Side-chain choices in a minibinder against SsgA

The target is SsgA, a sporulation and cell division protein. Its binding site combines an exposed strand edge, several acidic side chains and a C-terminal stretch rich in leucine.

Target sequence, possibly one domain of the protein: MIEYNTTCNVNGTNILCDLKYDKANPAEVSFTFHVNENSPEWVFSRDLLGEVMSSRGKAGQGDVLLYDHGDAVSLLLRSPEGKGLAIFQREVIKEFVDEMYNEVPKHDDVLPLDDDSLQEWLEGLV

Starting minibinder, 87 residues: PSEEQKKRKHENMKNIVKLLSRRAYKKYGAEPPSIYKDDKTIYVELGGIRSTVNSVDTLYNYVLMLHKMFPNDKIIAYVLKRLGEKR

Predicted structure:
């Protein structure tokens, strides 16, 4: 598992954020913002990080939007509670993305369907 | 129901949502999903559509939406059928 603990700026306030990537879930990343006792976790496609760090310089539409500003990467998040703009050091995001794709190459992030797990999850909904 | 049973049910719903949302994205080229969660509720956005999943009924509605988008997918159809039997 790859884990970075970094500071980001959220609406003018410095906040600790944990960036996590686990090859057991190879297509997604987790950002956890330590703003209060309810440290929210955002799980989104790792390919959004790949796209923002590419020559496109932007990624996403909707609740998770990313922009590369050259010295910083901004993450706009929309939740039921409102909007948040998190600004990260670009170098931190770049290092995280490079390690993520080094661990699981970009086109190797497809998991096979596990019929037994799906059946167990469905049976556990009672 | 016990707190352990509630957590297990929530985890199972989360796993179903993640599986089907990744399937829509990776197999059919849907927009990459985002999932925001707390300890009781799954918030998922796919293709500009927001869904809230916190019960079998709300999970059914999410899977029904996916079925309408991808009507020929047998896994989505199977999950929808199984959830309908539980309602």
């Amino acid at each position: 598992m790859i884990e970075y603990n970094t500071t980001c700026n959220v609406n003018g306030t410095n906040i600790l954020c944990d960036l996590k990537y686990d090859k057991a879930n190879p297509a997604e990343v987790s950002f956890t913002f330590h703003v209060n006792e309810n440290s929210p976790e955002w799980v989104f496609s790792r390919d959004l990080l790949g796209e923002v760090m590419s020559s496109r310089g932007k990624a996403g539409q909707g609740d998770v939007l990313l922009y590369d500003h050259g010295d910083a990467v901004s993450l706009l998040l929309r939740s039921p509670e409102g909007k948040g703009l998190a600004i990260f050091q670009r170098e931190v995001i770049k290092e995280f993305v490079d390690e993520m794709y080094n661990e699981v190459p970009k086109h190797d992030d497809v998991l096979p369907l596990d019929d037994d797990s799906l059946q167990e999850w469905l049976e556990g909904l009672v | 129901p016990s707190e352990e049973q509630k957590k297990r049910k929530h985890e199972n719903m989360k796993n179903i949502v993640k599986l089907l949302s990744r399937r829509a994205y990776k197999k059919y080229g849907a927009e990459p999903p985002s999932i925001y969660k707390d300890d009781k509720t799954i918030y998922v956005e796919l293709g500009g559509i927001r869904s809230t999943v916190n019960s079998v009924d709300t999970l059914y509605n999410y899977v029904l939406m996916l079925h309408k988008m991808f009507p020929n997918d047998k896994i989505i159809a199977y999950v929808l059928k199984r959830l309908g039997e539980k309602r």

The binder's first and third helices lie against target L118, W121, L122 and L125, its first strand pairs with target V43, and its basic residues meet target E28, E41, D47, D63 and D109. All structures here are modelled, and the effects on binding are predicted from them rather than measured.

Each variant is compared with the parent sequence, meaning the best design so far. Residues belong to the binder unless marked as the target's.

Changing K to V at position 37 and R to T at position 82 is computed to be favorable. In the first strand, V37 trades a salt bridge with target E41 for a backbone hydrogen bond, plausibly because valine suits strand pairing. In the third helix, T82 still touches target L122 but gives up polar links to target Q119 and E123. Neither edit is isolated, and both enter the parent sequence.

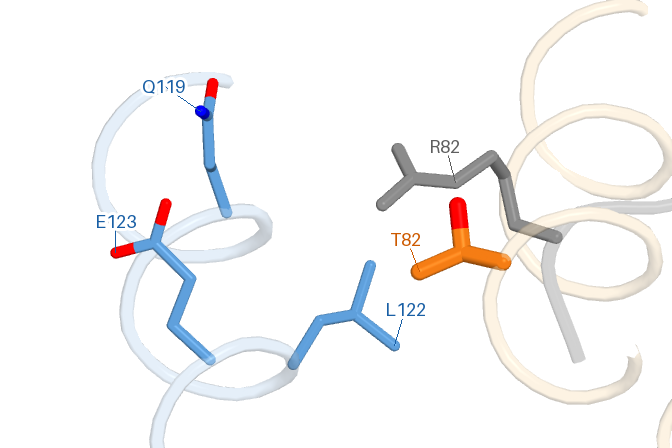
R to T at position 82 near target Q119, L122 and E123, with the old side chain gray, the new one orange and target residues blue. Throughout, dashed lines are the polar contacts of just the one model drawn; the discussion ignores those that don't recur across predictions.

N to L at position 12 with K to N at position 18, both in the first helix, is computed to be unfavorable. L12 touches target W121, G124 and L125 but cannot make asparagine's hydrogen bond to the target G124 backbone. N18 reduces a salt bridge with target E28 to a hydrogen bond. The added packing apparently does not repay these polar losses.

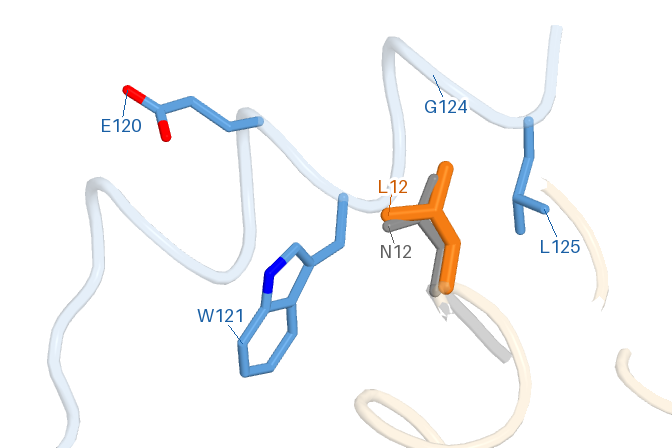
N to L at position 12, beside target W121, G124 and L125.

On its own, I to H at position 35 is computed to be unfavorable. The backbone hydrogen bond to target V43 survives, so the direct contacts offer little explanation. Isoleucine may simply support the first strand better.

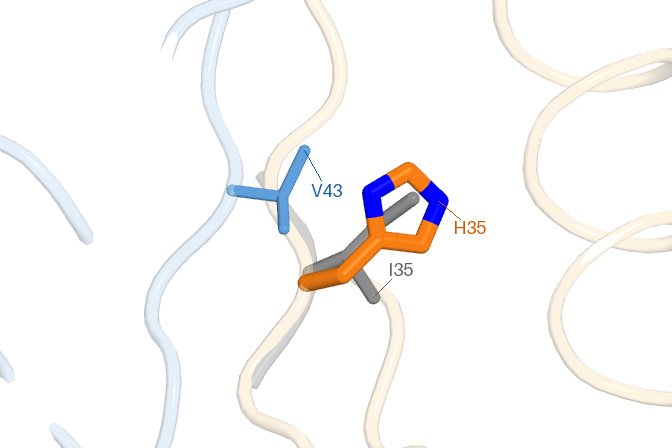
I to H at position 35, next to target V43.

The edit R to E at position 50, in the third strand, is computed to be strongly unfavorable. Arginine forms a salt bridge with target D63, despite lying near target R78, whereas glutamate finds no lasting partner. Contacts with target V64 and V126 also disappear. Losing the charge pair is the likely cause.

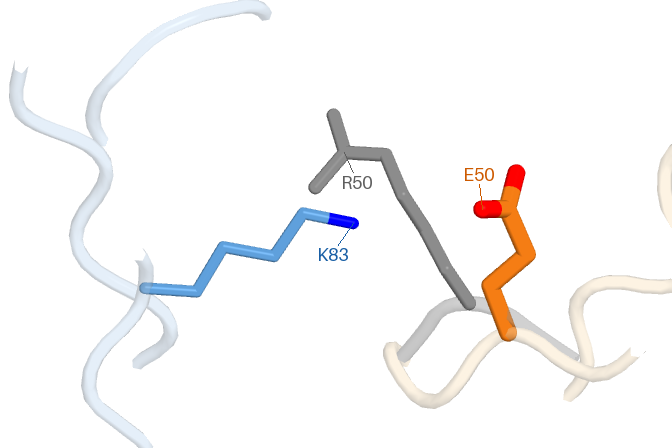
R to E at position 50 with target K83, the old binder laid onto the new pose.

Combining R to H at position 23 with E to L at position 45 is computed to be roughly neutral, so the parent sequence stays. H23, in the first helix, still rests on target L113. In the second strand, L45 remains against target G62 and D63, shedding both a hydrogen bond to the latter's backbone and a close approach of like charges. Those effects may cancel.

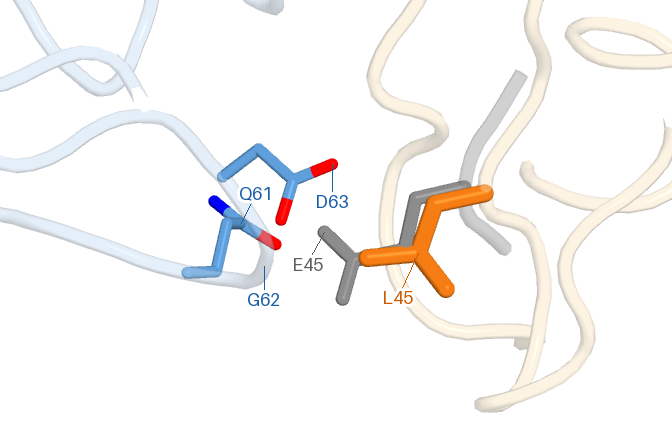
E to L at position 45, alongside target Q61, G62 and D63.

A variant with N to M at position 12 and L to V at position 19 is computed to be unfavorable. Methionine, like leucine, adds packing but forfeits the hydrogen bond to target G124. Further along the first helix, L19 reaches target L113, L118 and W121, while the shorter valine reaches only the tryptophan, probably leaving this hydrophobic patch underfilled.

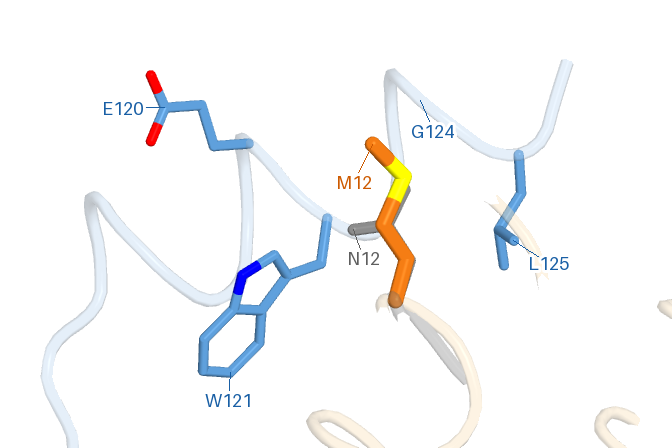
N to M at position 12, with target W121, G124 and L125.

For K to R at position 14 with Y to N at position 25, the result is computed to be strongly unfavorable. R14 preserves the salt bridge to target E41, but N25 loses tyrosine's hydrogen bond to target D47. Of these first-helix edits, the shortened reach at position 25 is the likelier culprit, though they are not separated.

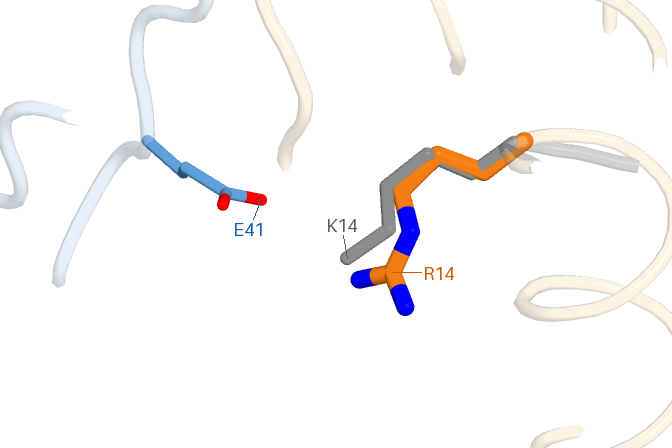
K to R at position 14, facing target E41.

Y to V at position 78 is computed to make little difference and is not kept. Tyrosine leans on target L122 from the third helix, and valine has no persistent target contact. That packing seems dispensable, perhaps because V79, T82 and L83 also cover the same leucine.

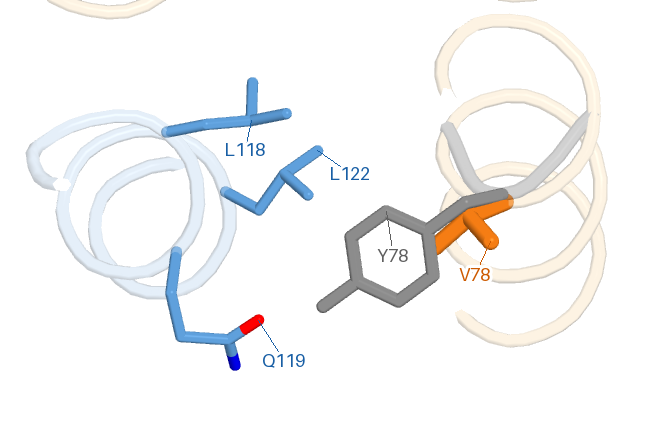
Y to V at position 78, near target L118, Q119 and L122.

Together, S to F at position 34 and V to N at position 37 are computed to be strongly unfavorable. In the parent sequence, S34 touches target V64 and V37 pairs with the target E41 backbone. The variant cannot be placed reliably, so its contacts are unknown. Added bulk and a poorer strand former may disrupt the pairing.

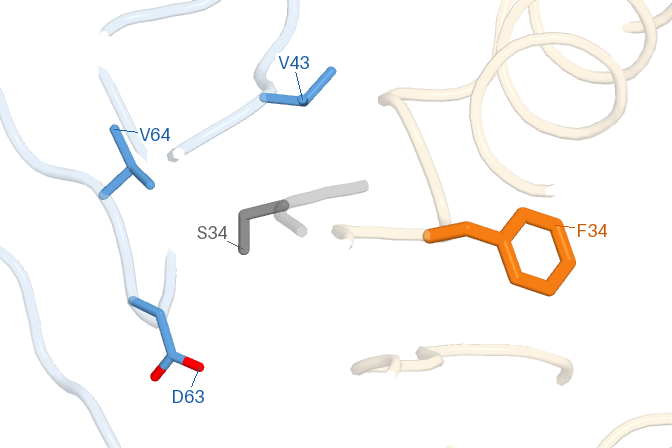
S to F at position 34 near target V43, D63 and V64, with the variant laid onto the parent's pose.

Changing Y to R at position 25 and Y to F at position 36 is computed to be unfavorable. R25 replaces a hydrogen bond with salt bridges to target D47 and D109, but K26 loses its own bridge to target D47, suggesting that the neighbors compete. In the first strand, F36 keeps target P40, W42 and P80 but, lacking the hydroxyl, no longer touches target S79.

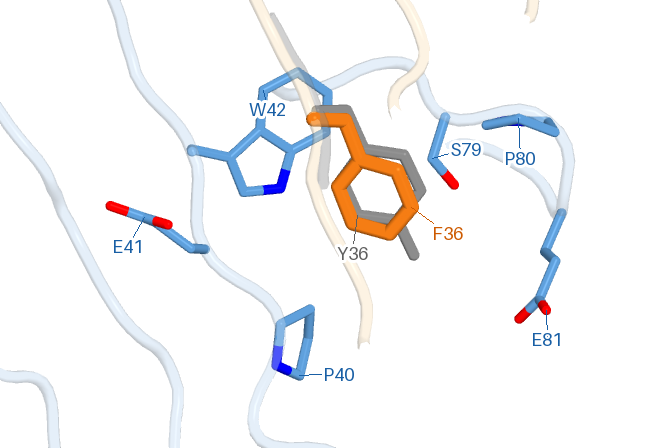
Y to F at position 36, among target P40, W42, S79 and P80.

The pair S to W at position 34 and I to F at position 35 is computed to be strongly unfavorable. W34 adds contacts with target W42 and D63, and F35 lies against target V43 while keeping the backbone bond. However, R22, K26 and Y36 lose contacts with target N25, A27 and P80, respectively. The large rings may push the binder out of its seat.

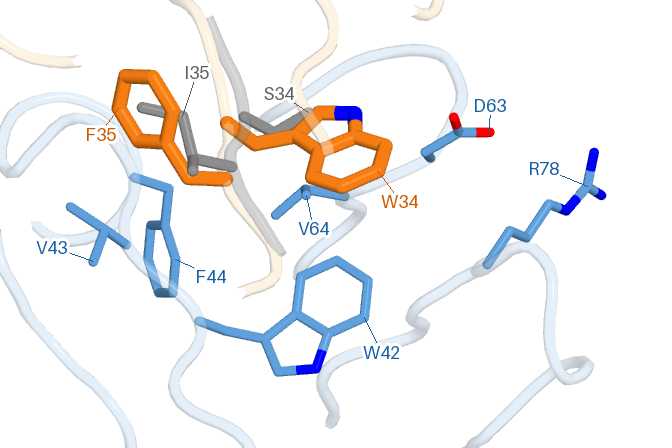
S to W at position 34 and I to F at position 35, with target W42, V43, D63 and V64.

With N to S at position 12 and R to V at position 50, the variant is computed to be strongly unfavorable. No trustworthy arrangement emerges. Valine cannot replace the salt bridge to target D63, and serine may be too short to bond with target G124, so anchors in separate parts of the site could fail together.

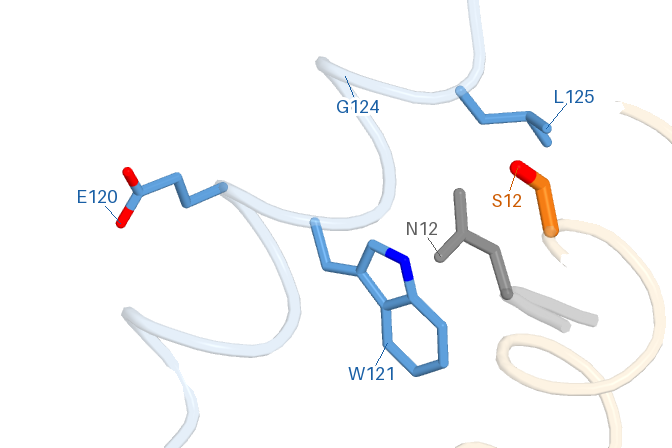
N to S at position 12, shown with target W121, G124 and L125.

In the third helix, I to K at position 75 plus L to K at position 83 is computed to be strongly unfavorable. The original residues cover target L113 and L122, respectively, while the variant's placement is too uncertain to read. Burying charges against those leucines would presumably be costly.

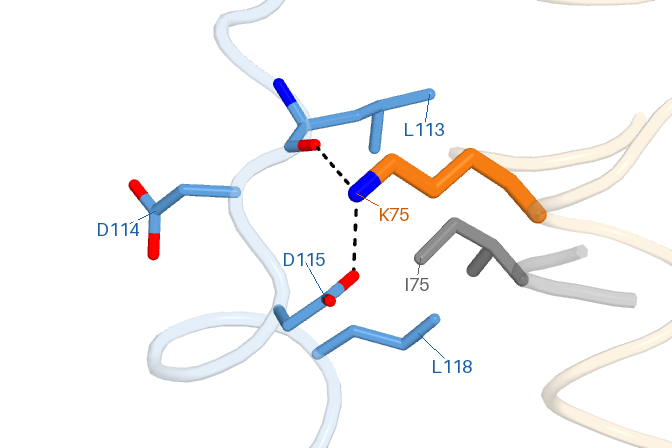
I to K at position 75, near target L113, D114, D115 and L118.

K to I at position 9 with D to P at position 39 is computed to be favorable. Early in the first helix, I9 touches target V126 as well as L125, which lysine already contacts, although K86 lets go of target V126. In a loop, P39 settles against target N38, which aspartate only grazes. A better hydrophobic match and a stiffer loop could each help, and both edits join the parent sequence.

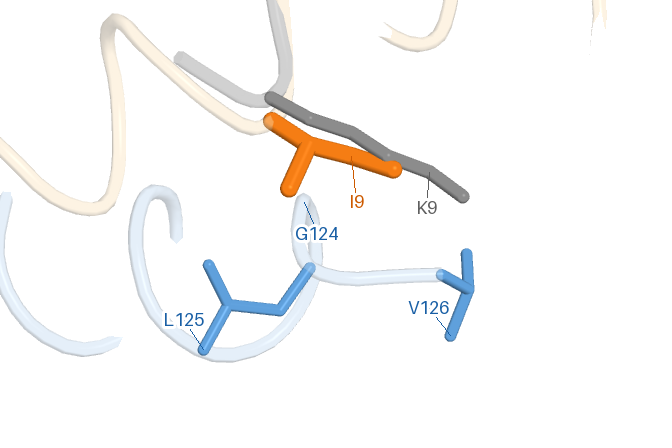
K to I at position 9, beside target G124, L125 and V126.

Pairing N to M at position 15 with I to Y at position 35 is computed to be unfavorable. M15 stays on target W121, and Y35 adds side-chain contact to its backbone bond with target V43. Meanwhile K18, Y25 and K26 lose packing against target V43, S45 and A27, so the ring may be displacing the first helix.

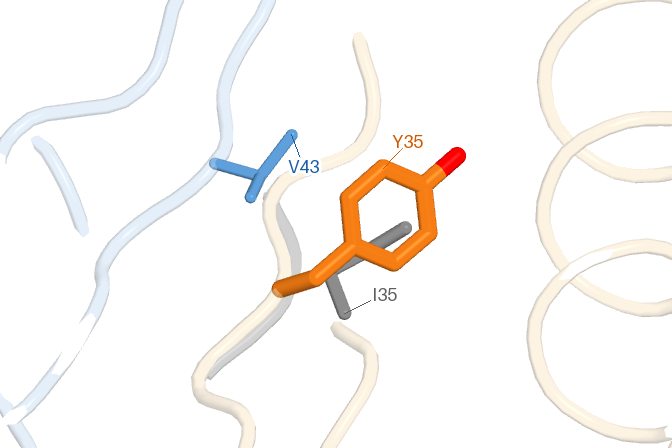
I to Y at position 35, next to target V43.

A variant carrying L to Y at position 19 and P to K at position 32 is computed to be unfavorable. Y19 retains target L118 and W121. In the loop before the first strand, K32 keeps target L48, adds target S45 and D47, and forms a salt bridge with target E51. These contacts do not explain the result; tyrosine may fit less well, or the loop may need proline's rigidity.

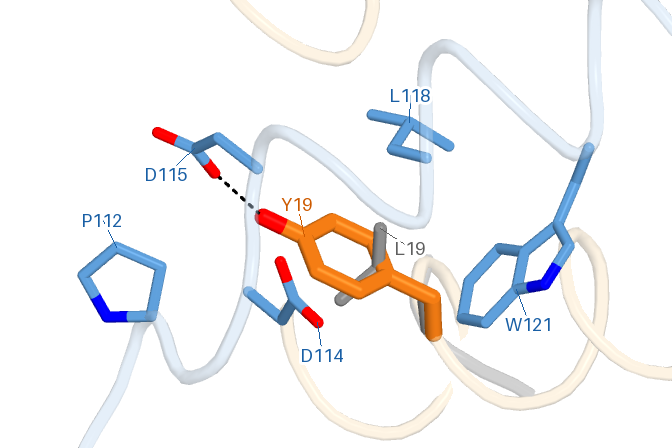
L to Y at position 19, with target P112, L118 and W121.

Taken alone, R to Y at position 50 is computed to be strongly unfavorable. Tyrosine touches and hydrogen-bonds to target D63, but the salt bridge is gone, and E45 loses its contact with target G62 and its bond to the target D63 backbone. A neutral donor appears to be a poor substitute for the positive charge.

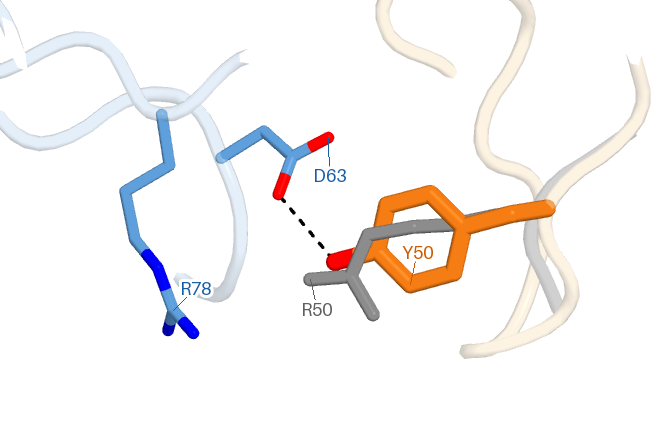
R to Y at position 50, near target D63 and R78.

R to F at position 22, in the first helix, is computed to be strongly favorable. Arginine makes polar links to target N25 and E28 and touches target A27 and L111. Phenylalanine instead lies across target A27, E28, V43, F44 and S45, while K26 picks up target L111. Covering this surface with a ring seems worth more than the salt bridge. The edit is carried into the parent sequence.

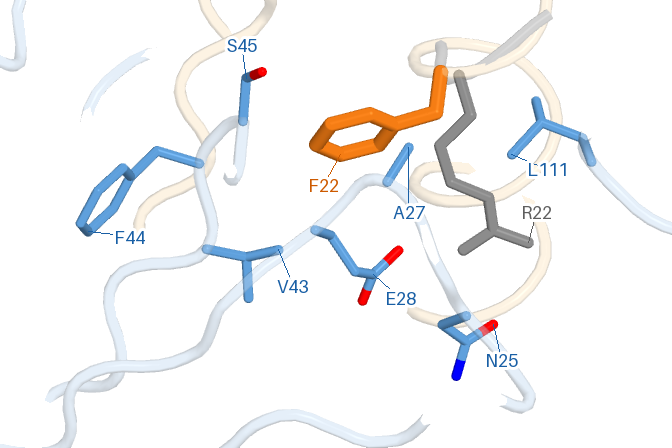
R to F at position 22, among target A27, E28, V43, F44 and S45.

Changing K to E at position 18 and S to F at position 34 is computed to be unfavorable. E18 turns the salt bridge with target E28 into a like-charge encounter with target E28 and E41. F34 spreads over target F44, L48, Q61, D63 and V64, where serine only brushes the surface. Repulsion may outweigh that packing, or the bulk may itself be a cost.

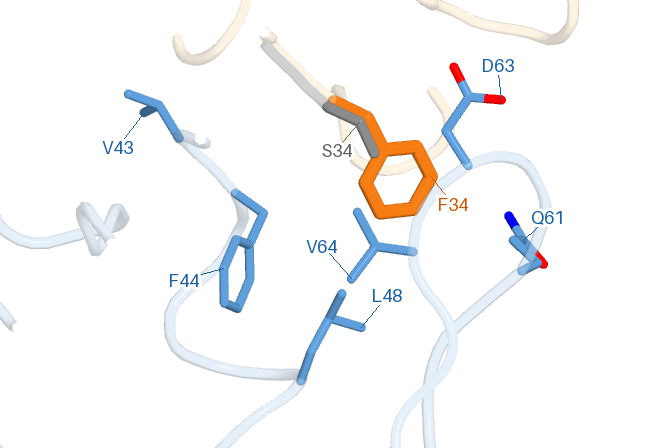
S to F at position 34, with target F44, L48, Q61, D63 and V64.

The best design overall carries I9, F22, V37, P39 and T82. It is computed to be strongly favorable relative to the start, and its interface is predicted with confidence.

Its sequence: PSEEQKKRIHENMKNIVKLLSFRAYKKYGAEPPSIYVDPKTIYVELGGIRSTVNSVDTLYNYVLMLHKMFPNDKIIAYVLKTLGEKR

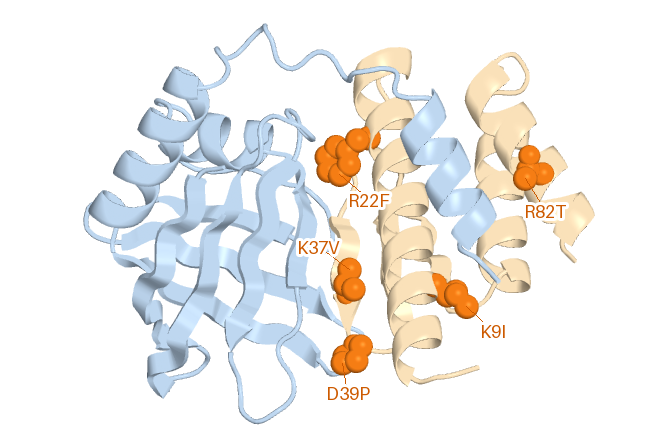
The final complex, with the target pale blue, the binder pale orange and side chains that differ from the start as orange spheres.

For this target, the predictions favor an aromatic ring at position 22 beside target A27 and V43, and arginine at position 50 opposite target D63. Single edits support both, as well as isoleucine over histidine at position 35.

The other preferences rest on combined edits and are less certain. The models favor aliphatic side chains at positions 9, 19, 75 and 83 against the target's hydrophobic C-terminal stretch, and valine at position 37 along its strand edge, with tyrosine at 36 and proline at 39. They also favor specific polar partners: N12 for the target G124 backbone, K18 for target E28, and Y25 for target D47. The choices to avoid are removing those partners, placing an acid opposite the target's acids, putting lysine on the third helix's hydrophobic face, and crowding positions 34 and 35 with rings, even when doing so adds contacts.